The starting design is a nanobody that sits against a mostly helical surface of a bacterial DUF1048 domain-containing protein, touching it with all three CDR loops. All structures and effects described here are predicted by modelling, and none has been checked by experiment.

Target sequence: MSDIEEYGFISKLIGPKKRWRAYKARVQQLPENYRTAVEAVERYMMHFVPTDNDNDASRFEDLADLFEQAAADGTPIREIVGENPVEFVEAFVQNYTEGGYVPARARKRLTDDIERAAG

Starting nanobody sequence: EVQLVESGGGLVQPGGSLTLSCAASGSIRGFPKMAWYRQAPGKKRELVAGITITGKTDYMDSVKGRFTISRDNAKNSVYLQMNSLRAEDTAVYYCAAGLSTIVSDPEKFKYWGQGTLVTVSS

The two are predicted to dock like this:
Amino acid sequence: MSDIEEYGFISKLIGPKKRWRAYKARVQQLPENYRTAVEAVERYMMHFVPTDNDNDASRFEDLADLFEQAAADGTPIREIVGENPVEFVEAFVQNYTEGGYVPARARKRLTDDIERAAG
Amino acid sequence: EVQLVESGGGLVQPGGSLTLSCAASGSIRGFPKMAWYRQAPGKKRELVAGITITGKTDYMDSVKGRFTISRDNAKNSVYLQMNSLRAEDTAVYYCAAGLSTIVSDPEKFKYWGQGTLVTVSS
Repeated sequence: MSDIEEYGFISKLIGPKKRWRAYKARVQQLPENYRTAVEAVERYMMHFVPTDNDNDASRFEDLADLFEQAAADGTPIREIVGENPVEFVEAFVQNYTEGGYVPARARKRLTDDIERAAG
Repeated sequence: EVQLVESGGGLVQPGGSLTLSCAASGSIRGFPKMAWYRQAPGKKRELVAGITITGKTDYMDSVKGRFTISRDNAKNSVYLQMNSLRAEDTAVYYCAAGLSTIVSDPEKFKYWGQGTLVTVSS
């Protein structure tokens, strides 16, 4: 009952899928406005190419760390992100990713989503 | 766990220059704001300069034009170039990091370094 089932379970959970699922679970526990903001930033960050698999996962884990601490402290989303969400996210990801072009529609969507999340 | 370590303090004559450095380490790579504070003997800690992750800066009035804050996000580091130093700049200088891009209240900075002493004397 048995080492085969446990081995199969471990092998299915090891690696990038486990880190991603853990990150998504953290995001789901955030208050609604913070969760909406993180999801908007996450969507925008998908336009960038991570420099390696660890940076692919850690950019999201570090984003969750930031917003979890901000939510616990009551720091308003606009104060975290500042006046220009596009500039914030691009500065945030620069150590995890190499360059990329982001379409104007995606930039506008990020800005609009953060405005709604910040109220 | 986040640590901030300052360096670059020392003794300098009035009119001289120093560069302070602060390296941040730990899990968060990209604080919304980093800042330099200072505290002279017998006085309260006061904001010297702040810089956001996007490079927007703010300065206390008495240092404008003499001090320049800068930030290297790739190295998770912040710097303070201090020119035209005066005796009243003598203080322990502290690096700070926080979650708000607009707040300069020291209570809103969660992480602090141990400080580096700057002495300006003739």

Residues are numbered sequentially along each chain, not by an antibody scheme. In CDR1, Ile28 rests on target Asp65, Pro32 lies against Leu66 and Ile80, and Arg29 forms a salt bridge with Asp62 and hydrogen bonds to Asn55, Ser58 and Tyr96. In CDR2, Ile53 meets the target's nonpolar Phe88, Ala91 and Phe92, while Lys56 pairs with Glu83. In CDR3, Leu99 covers target Gln69 and Ala70, and Ser100, Thr101 and Ile102 gather around target Glu79. Each variant is made from and compared with the working design, meaning the best so far.

The variant with T101I and Y111E is expected to be a much weaker binder. Binder Thr101 had hydrogen-bonded to the backbone of target Glu79, and Tyr111 to target Gln69. Isoleucine lacks a hydroxyl and glutamate brings negative charge toward an acidic surface, so either may hurt, but the variant cannot be placed reliably on the target.

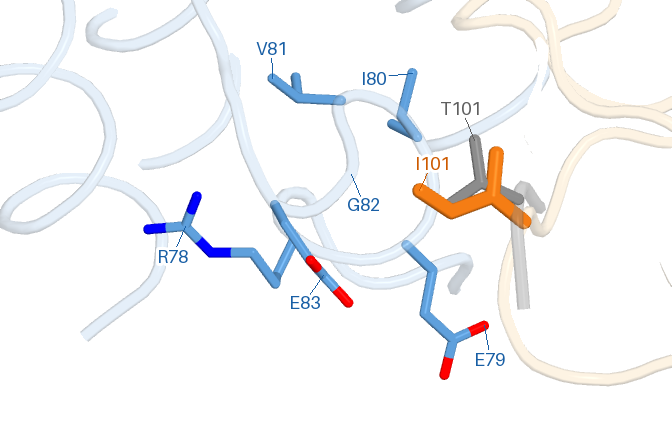
T101I, laid onto the earlier pose near target Glu79 and Gly82, with the old side chain gray, the new one orange and target residues blue. These views use one predicted model apiece and draw its polar contacts as dashes; a bond that most other predictions lack is treated as absent in the text.

P32Q with S100R is strongly disfavored by the calculation. No dependable binding arrangement emerges. A polar glutamine may suit target Leu66 and Ile80 less well than proline, and arginine, despite its complementary charge, may be too long to replace serine's hydrogen bond to target Glu79.

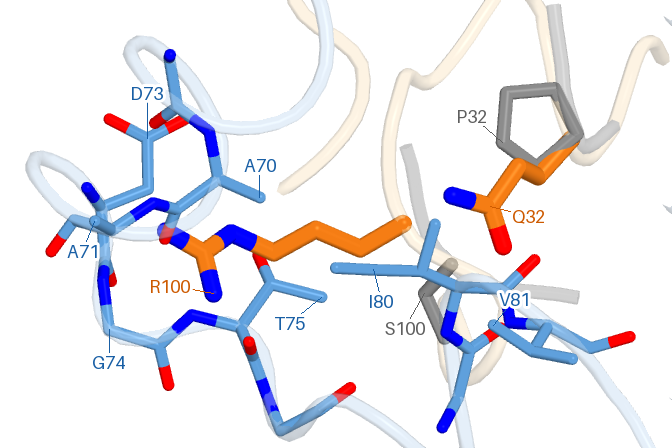
S100R and P32Q, laid onto the earlier pose, with target Asp73, Glu79 and Ile80.

T101K alone is expected to give a far weaker binder. The model again finds no convincing placement. Positive charge near target Glu79 is apparently no substitute for a short threonine that bonds to that residue's backbone through both its own main chain and its hydroxyl.

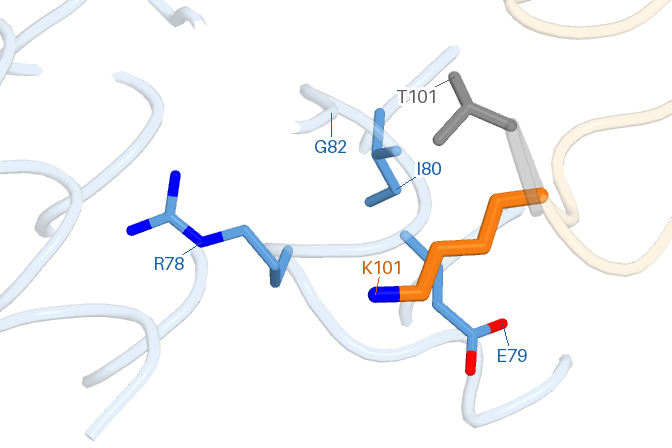
T101K, laid onto the earlier pose beside target Arg78, Glu79 and Ile80.

The calculation heavily disfavors L99W combined with S100P. The variant's position on the target is uncertain. Tryptophan may crowd target Gln69 and Ala70, while proline removes the hydroxyl that bonded to target Glu79 and restricts the loop's backbone.

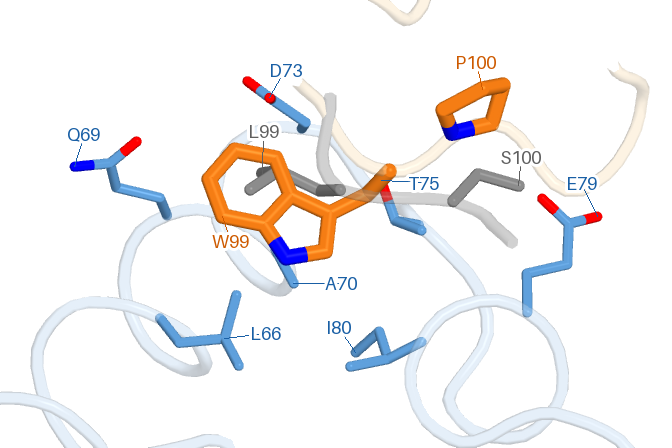
L99W and S100P, laid onto the earlier pose near target Gln69, Ala70 and Glu79.

With I28L and S100V, the nanobody is expected to bind much more weakly, so the start remains the working design. Binder residue 28 moves from target Asp65 to Asp62, and Leu99 loses touch with target Ala70. Val100 still lies against target Glu79 but lacks serine's hydrogen bond, a plausible cost that cannot be separated from the CDR1 change.

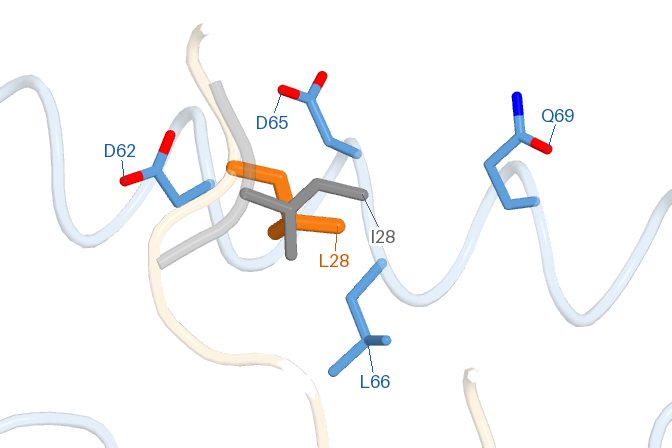
I28L beside target Asp62, Asp65, Leu66 and Gln69.

K33A together with I53L is favored by the calculation, and both enter the working design. Binder residue 33 has no lasting target contact in either form, and Leu53 meets the same Phe88, Ala91 and Phe92 as isoleucine did. Binder Arg29 even loses its salt bridge, and Leu99 its contact with target Ala70. Leucine may fit the patch better, or alanine may act indirectly; the contacts do not explain the gain.

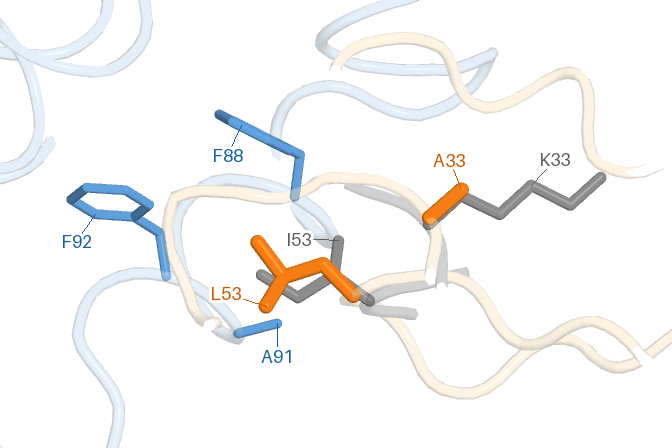
I53L and K33A, with target Phe88, Ala91 and Phe92.

The Y111R variant is expected to be a weaker binder. Tyrosine's hydrogen bond to target Gln69 disappears, and the arginine only grazes target Asn95. The nanobody shifts and its Lys110 loses a salt bridge to target Asp73, suggesting that the tyrosine helps position this end of CDR3.

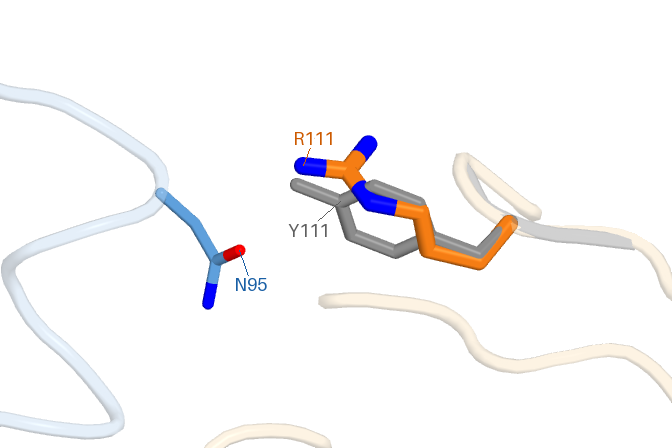
Y111R near target Asn95, with the old binder laid onto the new pose.

Pairing L53W with L99Q is strongly disfavored. The leucines had touched the target's Phe88 patch and Gln69, respectively, and without them no trustworthy complex is predicted. Excess bulk at 53 or lost nonpolar packing at 99 could be responsible.

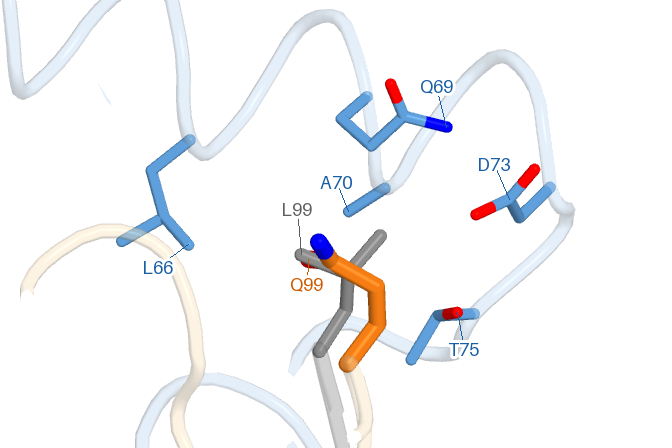
L99Q among target Leu66, Gln69, Ala70, Asp73 and Thr75.

K56T with P106E leaves predicted binding about the same, and the variant is not kept. Binder Lys56 no longer has a steady partner in the working design, and neither Pro106 nor the two new residues has one. Leu99 regains target Ala70 without evident benefit.

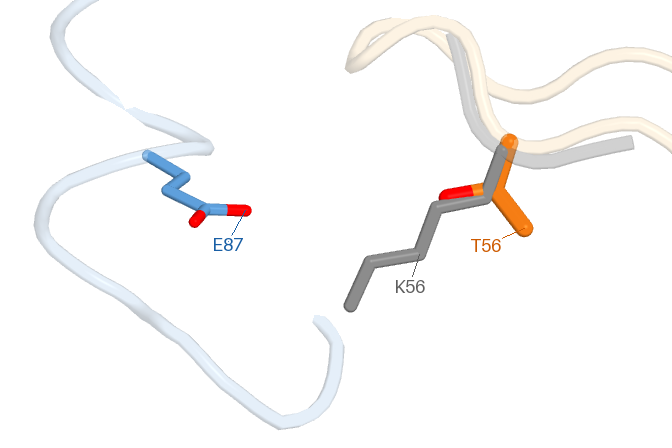
K56T near target Glu87.

P106E with F109Y is expected to make a stronger binder, which becomes the working design. Neither position contacts the target consistently before or after, so the effect is probably indirect, perhaps through the shape of CDR3. Elsewhere, binder Ile28 settles against target Asp65 and Gln69, Arg29 trades packing on Tyr96 for Asp62, and Lys110 loses its salt bridge to Asp73.

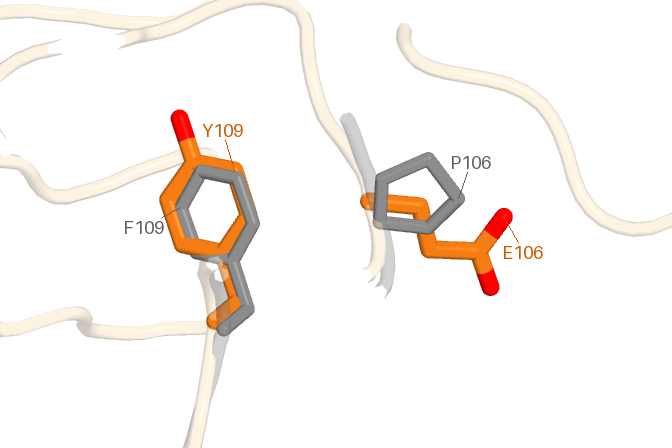
P106E and F109Y, with no target residue close enough to be drawn.

The single replacement R29N is favored by the calculation and is carried forward. Asparagine lies against target Asp62 just as arginine did. Because the arginine no longer formed a salt bridge there, a shorter, less flexible side chain may provide the same contact at lower cost.

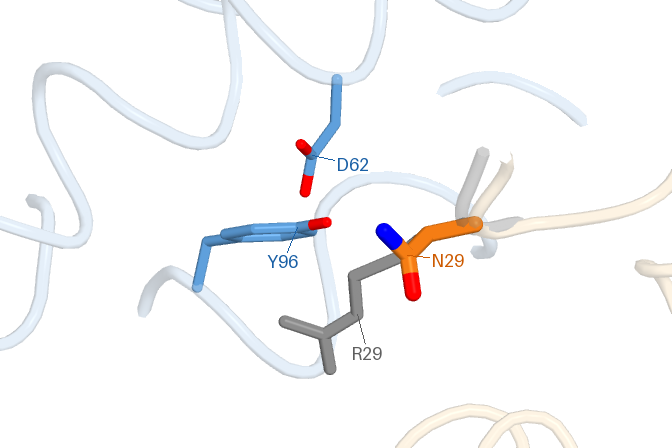
R29N with target Asp62 and Tyr96.

A variant carrying K56H and Y111T is expected to be a far weaker binder. The direct losses are light: binder Lys56 had only brushed target Glu87, and Tyr111 target Gln69 and Asp73. However, binder Ile28, Leu99 and Thr101 also lose packing on target Gln69, Ala70 and Gly82, respectively. New CDR1 contacts with target Phe92 and Tyr96 apparently do not compensate.

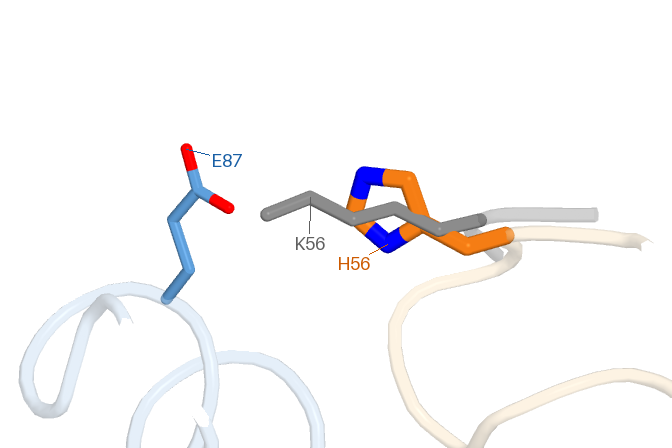
K56H near target Glu87.

The calculation is roughly indifferent to T54V with L99Y, and the working design stands. Valine keeps threonine's contact with target Glu87. Tyrosine retains target Gln69 and Ala70 and also reaches Leu66, Asp73 and Thr75, showing that a broader footprint need not improve the prediction.

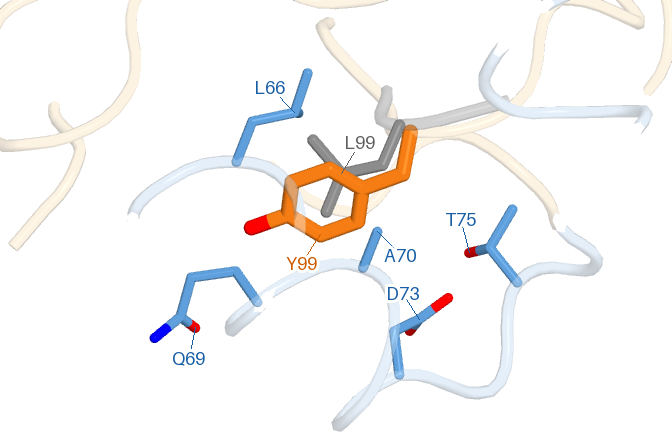
L99Y among target Leu66, Gln69, Ala70, Asp73 and Thr75.

I102L with V103I is expected to bind about equally well and is not adopted. Both replacements are conservative: Leu102 rests on target Glu79 as isoleucine did, and binder residue 103 has no persistent target contact either way.

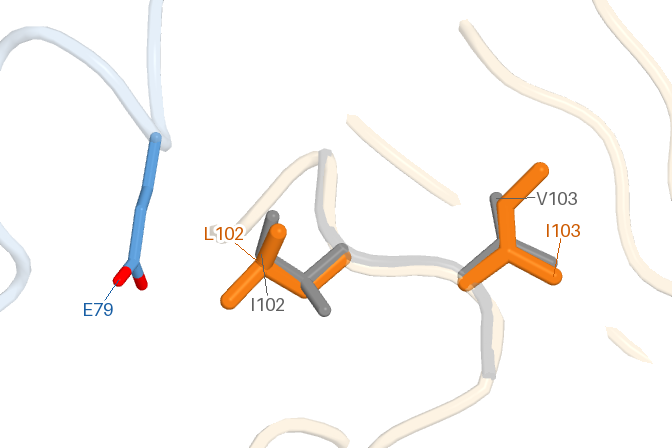
I102L and V103I, with target Glu79.

N29W combined with L99H is disfavored by the calculation. Binder residue 29 leaves target Asp62 for Tyr96, while His99 keeps leucine's contacts, reaches target Leu66 and hydrogen-bonds to Gln69 and Asp73. The new bonds may not repay the cost of stripping water from polar groups, or tryptophan may be too bulky at 29.

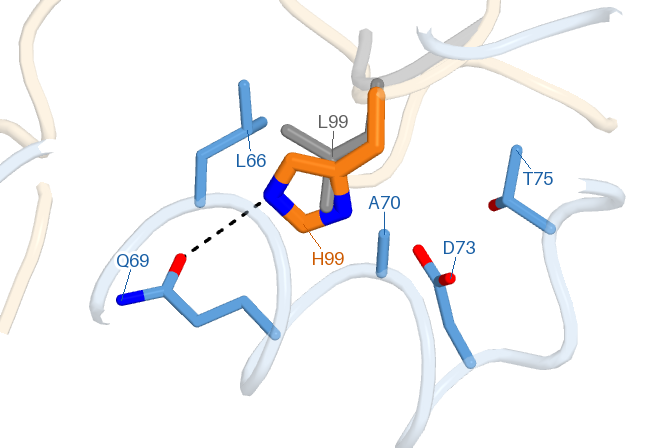
L99H among target Leu66, Gln69, Ala70, Asp73 and Thr75.

I102H with K108R is expected to yield a much weaker binder. His102 stays against target Glu79, and Arg108 keeps lysine's salt bridge to it while adding another to Asp73. However, binder Asp105 now approaches the like-charged Glu79, and Ile28 and Leu99 lose packing on target Gln69 and Ala70. These costs may outweigh the added salt bridge.

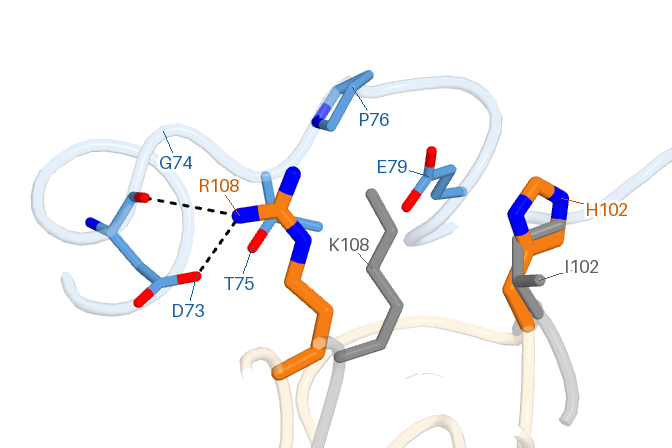
K108R and I102H near target Asp73, Thr75 and Glu79.

The best design overall carries R29N, K33A, I53L, P106E and F109Y. It is expected to be a much stronger binder than the start, and its interface is modelled with confidence.

Its sequence is: EVQLVESGGGLVQPGGSLTLSCAASGSINGFPAMAWYRQAPGKKRELVAGITLTGKTDYMDSVKGRFTISRDNAKNSVYLQMNSLRAEDTAVYYCAAGLSTIVSDEEKYKYWGQGTLVTVSS

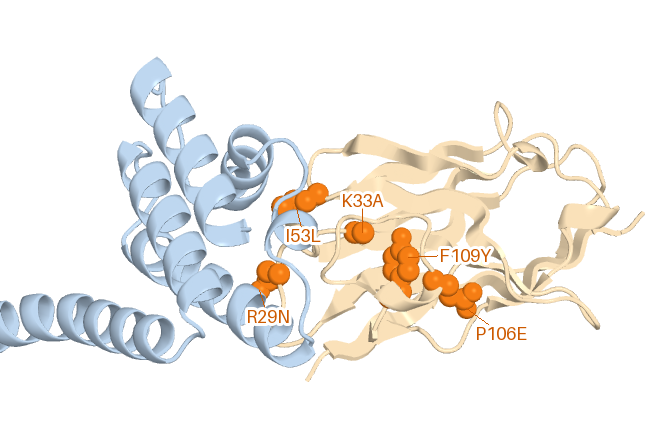
The whole final complex, with the target pale blue, the binder pale orange and side chains that differ from the start as orange spheres.

Against this target, the predictions favor a binder that holds Glu79 with small hydroxyl-bearing residues, Ser100 and Thr101, supported by an aliphatic side chain at 102 and a salt bridge from Lys108. They also favor moderately sized nonpolar residues along the helices: Leu53 on target Phe88, Ala91 and Phe92, Pro32 on Leu66 and Ile80, Ile28 on Asp65, Leu66 and Gln69, and Leu99 on Gln69 and Ala70, where tyrosine also appears tolerated. At binder position 29, beside target Asp62, asparagine is preferred to arginine, and residues outside the contact surface are worth varying too.

The calculations argue against replacing Ser100, Thr101 or Tyr111 and against introducing tryptophan at 29, 53 or 99, although most of that evidence comes from paired replacements. They also give no reason to add positive charge simply because the target is acidic, or to seek extra polar bonds at the expense of existing packing.